# Designing a minibinder against a methylated-DNA–protein-cysteine S-methyltransferase

The target is the methylated-DNA–protein-cysteine S-methyltransferase of *Candidatus* Nanopusillus sp.

Target sequence: MVNLFNYKFSMAFLLNNKKVLAYAIHYTSKLVKKHLQKIQKFHDLRGKIVFSYKLEAAFEKIIGGCIFGNNLPNISLKYYKYKEVYIYLLSLKRGQVITYTDLAKRTGYMTREVIQSLKHNPFLIIIPCHRVIRKDGDISGYTPLGKEFKRKLLQVEGYKDGR

Starting binder: SARLVRLLELAIEVVREFIREQEESGSSEEEREEDTDAMIPILFFLLGAALEEEIEEMARRGMNLEEILRVLERLERRVRRAAAAQ

In silico complex, binder last:
């Protein structure tokens, strides 16, 4: 179990050759496995899906360091479809947001493609897809944890929701 | 760089926590090996961009957590010295 903002989550990890290629976060172990399988399929990734309390404990610290500090790991993005979306998002700082249409414009993808990349984020929170909002300031949804978790994450980063 | 120093500090914190848990629980040799096996993917995630070869060597040598900690602490000091000299 992973604890973030008093939410309790399960994590699953996609491992290949002693490396983490992706993880998922969700409310139950069944849901997290299903979501990680979607991520794996979308990016055509090879590896084993594992559950590990040791990896969960470590990644809780890593993700917490990302949320509350400047401890952003330098992850390789060469494996992922629409990697330019993830590259751009990693350039955003805490409190900065971008709209779906501006992100599409900056990356050269259609908005639909951007949305698919965000829904299949291989490193949720670390790749800050929560920083993508609608043009009118509506924060929109957040796959897979939901809009309320996105709201909390943006609030901690200093963004005021809904004007 | 400052980013690499911060990531090394985080890696060191994670390794120290694993060691602390081993000491508190009185872990078996099998549990110690499992902790070391879990540590390698964590180190690749945090440090692989800068320190891939060093992490591969840790895995090849079968280092335990205390040996890994000493290597990470040495690397942190080296990176800090290089940053200060610029």
């Amino acid at each position: 179990m992973v604890n973030l903002f008093n939410y309790k989550f399960s994590m699953a990890f996609l491992l290949n050759n002693k490396k983490v290629l992706a993880y998922a976060i969700h409310y139950t172990s069944k849901l997290v496995k299903k979501h990680l399988q979607k991520i794996q399929k979308f990016h055509d990734l090879r590896g084993k899906i594992v559950f590990s309390y040791k990896l969960e404990a470590a990644f809780e610290k890593i993700i917490g360091g990302c949320i509350f500090g400047n401890n952003l790991p330098n992850i390789s993005l060469k494996y992922y479809k629409y990697k330019e979306v993830y590259i751009y998002l990693l350039s955003l700082k805490r409190g900065q947001v971008i709209t779906y249409t501006d992100l599409a414009k900056r990356t050269g993808y259609m908005t639909r493609e951007v949305i698919q990349s965000l829904k299949h984020n291989p490193f949720l929170i670390i790749i800050p897809c929560h920083r993508v909002i609608r043009k009118d300031g509506d924060i929109s949804g957040y796959t897979p944890l939901g809009k309320e978790f996105k709201r909390k994450l943006l609030q901690v980063e200093g963004y005021k929701d809904g004007r | 760089s400052a980013r690499l120093v911060r990531l090394l500090e985080l890696a060191i914190e994670v390794v120290r926590e694993f060691i602390r848990e081993q000491e508190e629980s009185g872990s078996s040799e099998e549990e110690r090996e499992e902790d070391t096996d879990a540590m390698i993917p964590i180190l690749f995630f945090l440090l692989g961009a800068a320190l891939e070869e060093e992490i591969e060597e840790m895995a090849r040598r079968g280092m335990n957590l205390e040996e890994i900690l000493r290597v990470l602490e040495r690397l942190e000091r080296r990176v800090r010295r290089a940053a200060a000299a610029q």

All structures and binding outcomes described here come from computation, and none has been measured.

## The edges of the interface

The starting binder is the first reference, the design against which mutants are judged. The first mutant carries F44H, in binder helix 2, where the phenylalanine rests against target K18 and K19. The edit is predicted to be neutral. Histidine keeps the K19 contact and gives up K18, which suggests that a smaller, more polar ring is adequate beside these lysines.

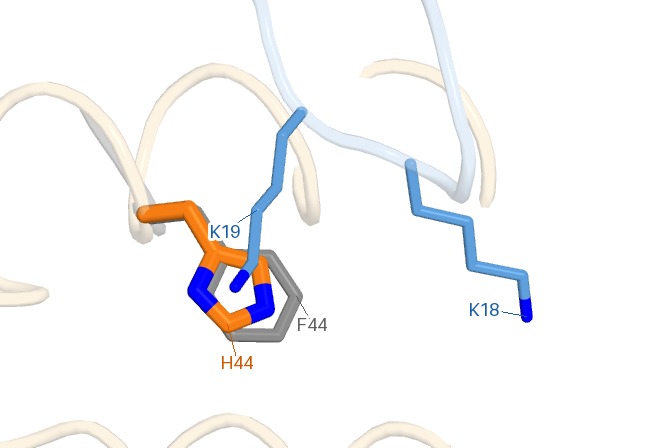
F44H beside target K18 and K19, with the old side chain in gray, the new one in orange and target residues in blue. Each close-up shows one of several predicted models, with close polar atoms joined by dashes; only those that persist from model to model count as bonds in the text.

In R6I/I42A, the arginine in helix 1 gives up a hydrogen bond to the backbone of target N70, and the isoleucine being replaced in helix 2 lies against target L55 and A58. This mutant comes out level with the reference in the prediction. Binder I6 leans on target N71, while A42 only grazes the surface. Binder V14 picks up target K61, and binder L10 loses target I62. Neither original side chain seems essential, though gains and losses may cancel.

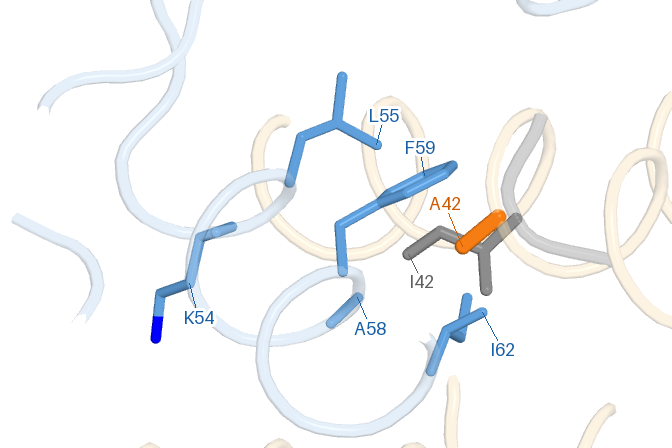
I42A near target L55, A58, F59 and I62.

Next comes L7T/I40L. Binder L7, in helix 1, sits against target P73, and binder I40, in helix 2, against target K18. The pair is predicted to be strongly deleterious. Both replacements make only faint contact, and binder R3 loses its hydrogen bonds to the backbone of target L72 and P73. New contacts, including a salt bridge from binder D37 to target K18, do not compensate. A short, polar threonine may cover the proline ring poorly, but I40L could also be responsible.

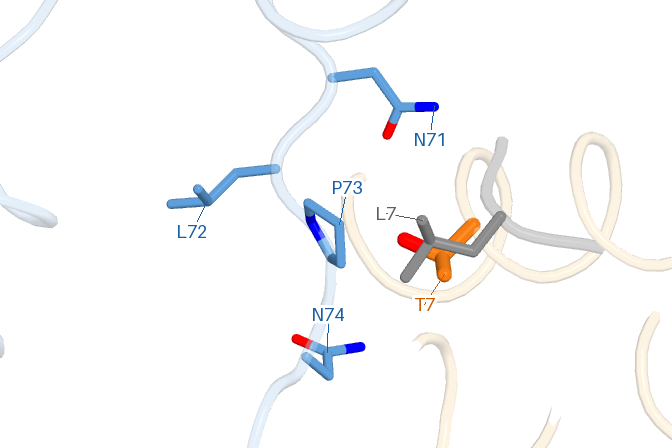
L7T beside the target loop from N71 to N74.

L46A/A59S shortens a helix 2 leucine that contacts target I62 and adds a hydroxyl to a helix 3 alanine that hardly reaches target K18. The mutant comes out behind in the prediction. Binder S59 forms a hydrogen bond to K18, but A46 merely brushes I62. Lost nonpolar packing plausibly outweighs a hydrogen bond for which water can compete. The starting binder remains the reference.

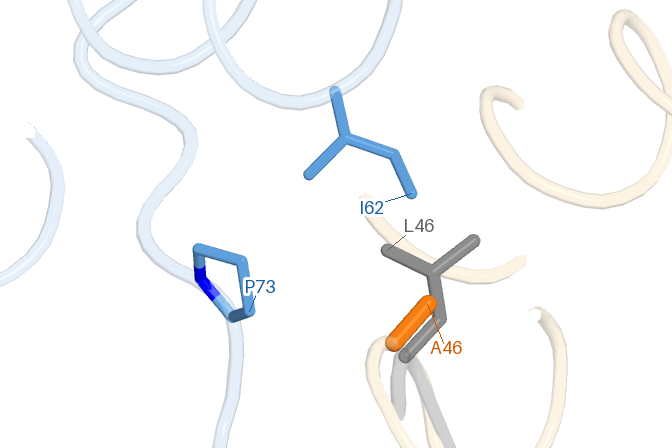
L46A near target I62 and P73.

## The target helix around A58 and its surroundings

V14I adds one carbon to a helix 1 valine that only just reaches target A58 and K61. The edit is predicted to be beneficial. Isoleucine packs against both residues and extends to target I62, while binder R6 gains a contact with target N71. The extra carbon probably fills a gap against the target helix, burying more nonpolar surface with the same β-branched shape. V14I is kept, and this mutant becomes the reference.

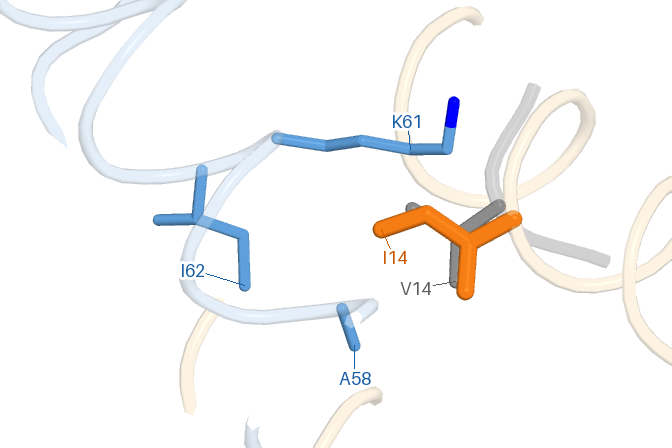
V14I against target A58, K61 and I62.

P41A/F44H changes two helix 2 residues, the proline lying against target K18 and the phenylalanine now against target K19. The prediction favors neither mutant nor reference. Binder A41 makes a backbone-to-backbone hydrogen bond with K18 and touches K19, as does H44. Binder D37 gains a salt bridge to K18, while binder R6 loses its hold on target N71. The lysine edge appears to accept more than one arrangement.

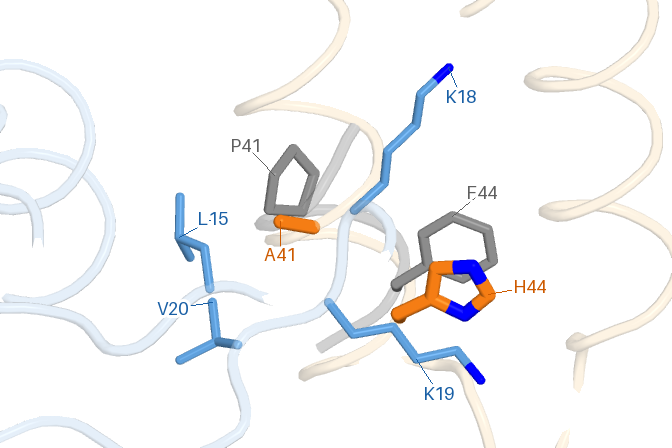
P41A and F44H near target K18, K19 and V20.

Two neighbors in helix 1 change in E17P/F18Y. In the reference, binder E17 contacts target K61 and binder F18 contacts target K54. This mutant falls far behind in the prediction. Y18 keeps the packing and adds a hydrogen bond to the K54 backbone, but P17 scarcely meets K61, and binder E13 loses its salt bridge to that lysine. Proline lacks the amide hydrogen that a helix needs, so distortion of helix 1 is a likely cause, although the edits are not tested separately.

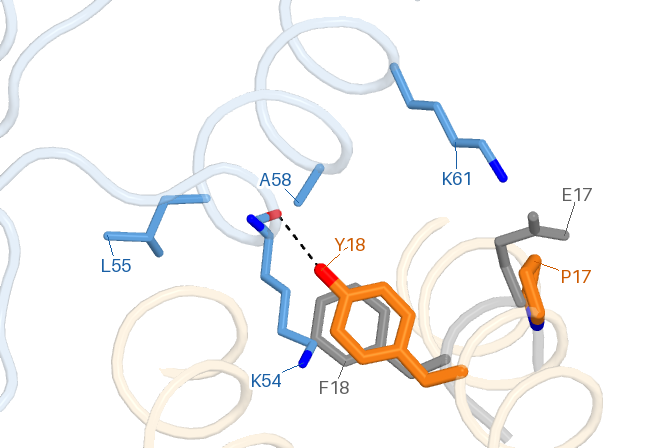
E17P and F18Y facing target K54, L55, A58 and K61.

## Helix 2 and the target's nonpolar surface

In L10F/F45R, the helix 1 leucine being replaced contacts target K61 and I62. The helix 2 phenylalanine sits in a nonpolar pocket formed by target F59, I62, P73, I75, F123 and I126. The predicted effect is severely deleterious. The mutant cannot be placed on the target with confidence, so its contacts are unknown. Burying a charged arginine among these side chains would be costly, and the larger ring at binder position 10 might add crowding.

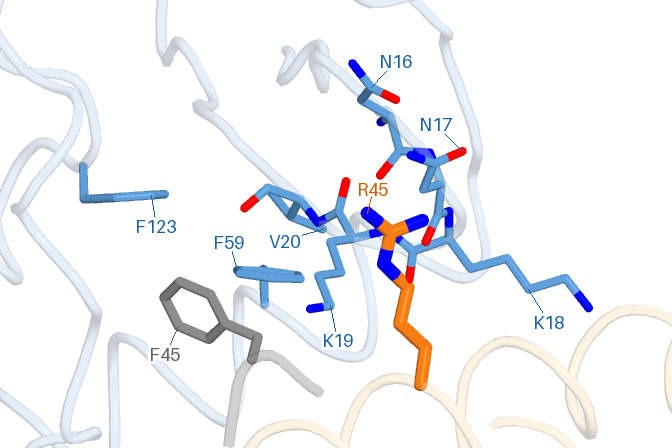
F45R, with the mutant laid onto the reference pose, near target K18, K19, V20, F59 and F123.

I42T/E52W replaces the isoleucine on target L55 and A58, along with a helix 3 glutamate that forms a salt bridge with target K19. Together the edits are predicted to be neutral. Binder T42 retains A58, binder A38 takes up contact with L55, and binder W52 lies against K19. Packing on the lysine's carbon chain may substitute for the charge pair. Position 42 again appears to tolerate a smaller residue.

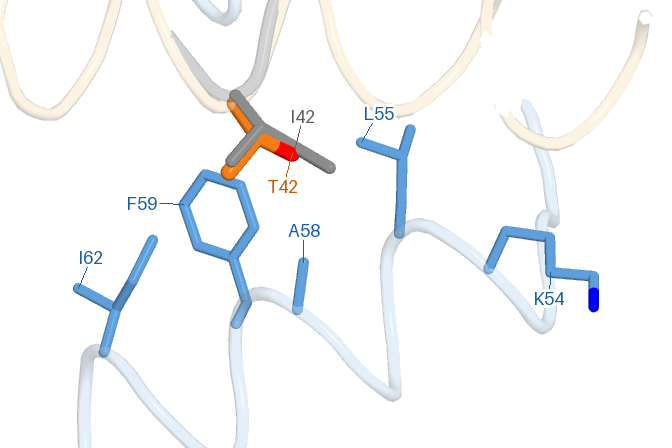
I42T near target L55, A58, F59 and I62.

A38L/L47F enlarges two helix 2 residues. The alanine makes only marginal contact with target K54 and L55, and the leucine has no consistent target contact. The mutant comes out ahead in the prediction. Binder L38 packs on L55, and the backbone of binder F47 hydrogen-bonds to target N74. Binder P41 and L46 gain contacts with target K19 and P73, respectively, while binder R3 and R6 lose some with the target loop.

Leucine is a natural partner for the nonpolar L55, and F47 may help by adjusting how the helix sits, but their contributions cannot be separated. Both edits join V14I in the new reference.

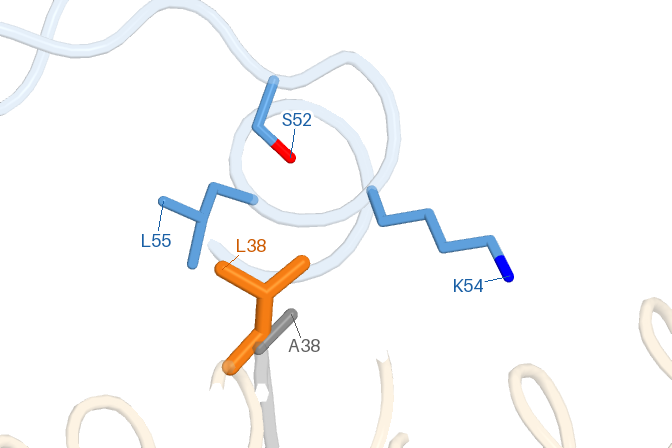
A38L beside target S52, K54 and L55.

E13D shortens a helix 1 glutamate that both packs against target K61 and forms a salt bridge with it. The prediction shows no appreciable change. Aspartate loses the packing but keeps the salt bridge, presumably because the flexible lysine can reach either acid.

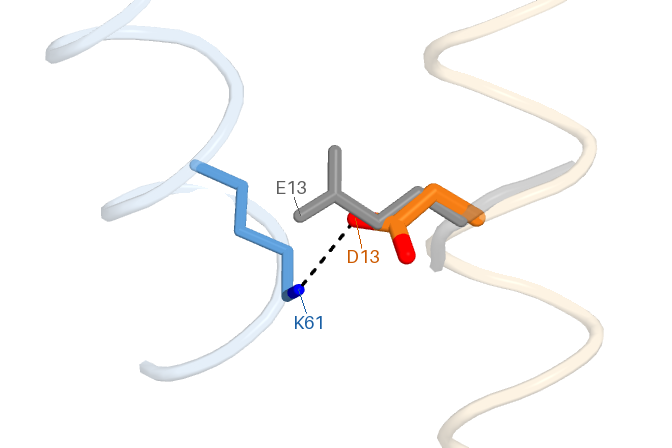
E13D opposite target K61.

I42T returns in I42T/F45L, again replacing the isoleucine on target L55 and A58, this time with a leucine for the phenylalanine in the pocket. The combination is predicted to be highly deleterious. Binder T42 makes only slight contact. Binder L45 still reaches target F59, I75 and F123 but loses I62, P73 and I126. Since I42T was tolerated in an earlier pairing, an underfilled pocket is the likelier explanation, though shrinking both neighbors may compound the loss.

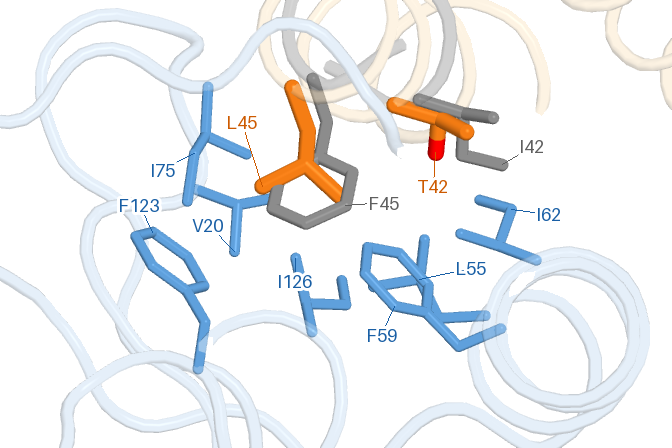
I42T and F45L among target L55, F59, I62, I75, F123 and I126.

## Charged positions and their neighbors

E53R reverses the charge of a helix 3 residue with no regular target contact. It is predicted to be neutral. The arginine also finds no steady partner, so the charge here probably matters little to the interface.

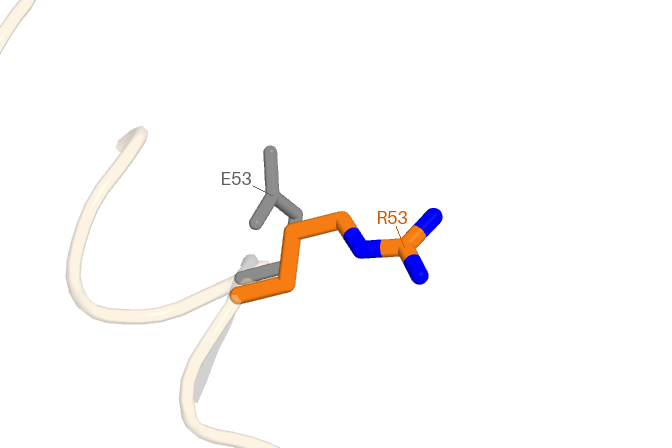
E53R, with no target residue close enough to be drawn.

E13D/E17D shortens two helix 1 glutamates. Binder E13 packs and pairs with target K61, whereas E17 has no stable target contact in the current reference. Mutant and reference come out about even in the prediction. Both aspartates form salt bridges with K61. A second acid sharing the same lysine apparently adds little.

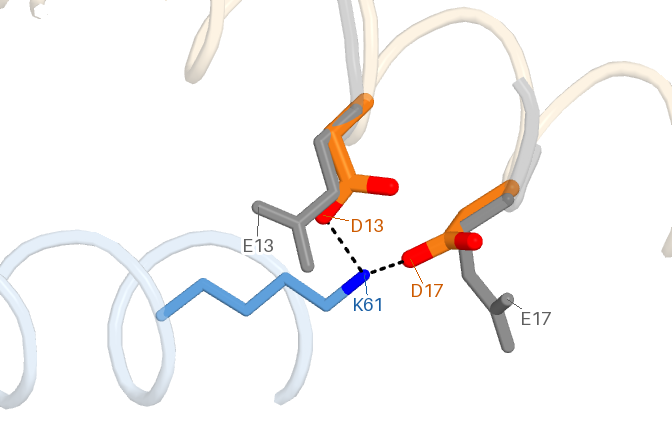
E13D and E17D opposite target K61.

I14L/I40D changes the helix 1 isoleucine on target A58, K61 and I62, and the helix 2 isoleucine on target K18. The mutant comes out well behind in the prediction. Binder L14 touches the same residues, and binder D40 keeps its contact with K18 and adds a salt bridge, so the contacts at the edited positions do not explain the result. Elsewhere, binder L10 loses target K61, and binder R3 loses its hydrogen bonds to the target L72 and P73 backbone. This suggests a shift of helix 1, which either edit could cause.

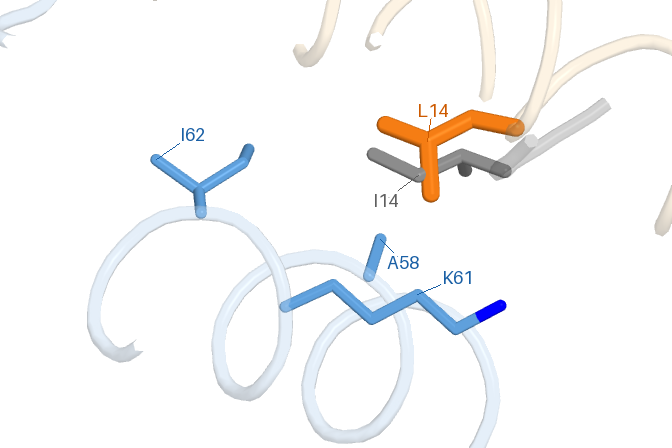
I14L against target A58, K61 and I62.

## What the target wants from a binder

The best design is V14I/A38L/L47F. It comes out far ahead of the starting binder in the prediction, and its interface is modelled with confidence.

Final binder: SARLVRLLELAIEIVREFIREQEESGSSEEEREEDTDLMIPILFFLFGAALEEEIEEMARRGMNLEEILRVLERLERRVRRAAAAQ

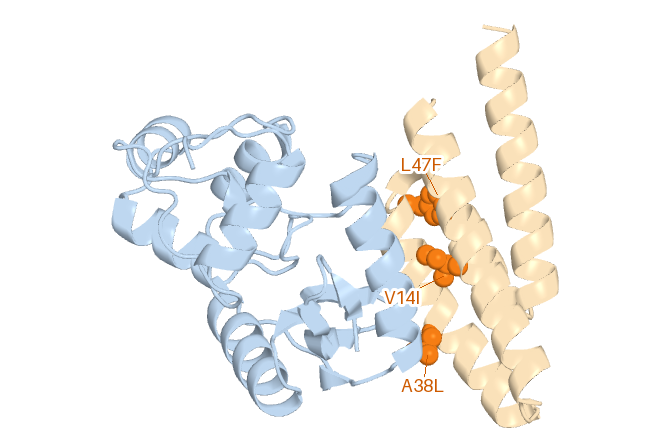
The final complex, with the target in pale blue, the binder in pale orange and the side chains that differ from the start as orange spheres.

The predictions favor a well-filled nonpolar center. Binder position 45 is best served by phenylalanine in the pocket around target F59, I75 and F123. Isoleucine at position 14, against target A58, K61 and I62, is the one gain traced to a single edit. Leucine at 38, on target L55, and phenylalanine at 47 are favored as a pair.

On evidence from paired edits, the predictions also favor keeping binder L7 on target P73, L10 and L46 on target I62, and I40 on target K18. Binder R3 bonds to the target loop backbone, and two strongly deleterious mutants lack those bonds.

There is more freedom at binder positions 6, 41, 42, 44, 52 and 53, and either acid serves at position 13. The predictions argue against a charged or smaller residue at 45, a proline within helix 1, and trading nonpolar packing for a hydrogen bond or salt bridge at the rim.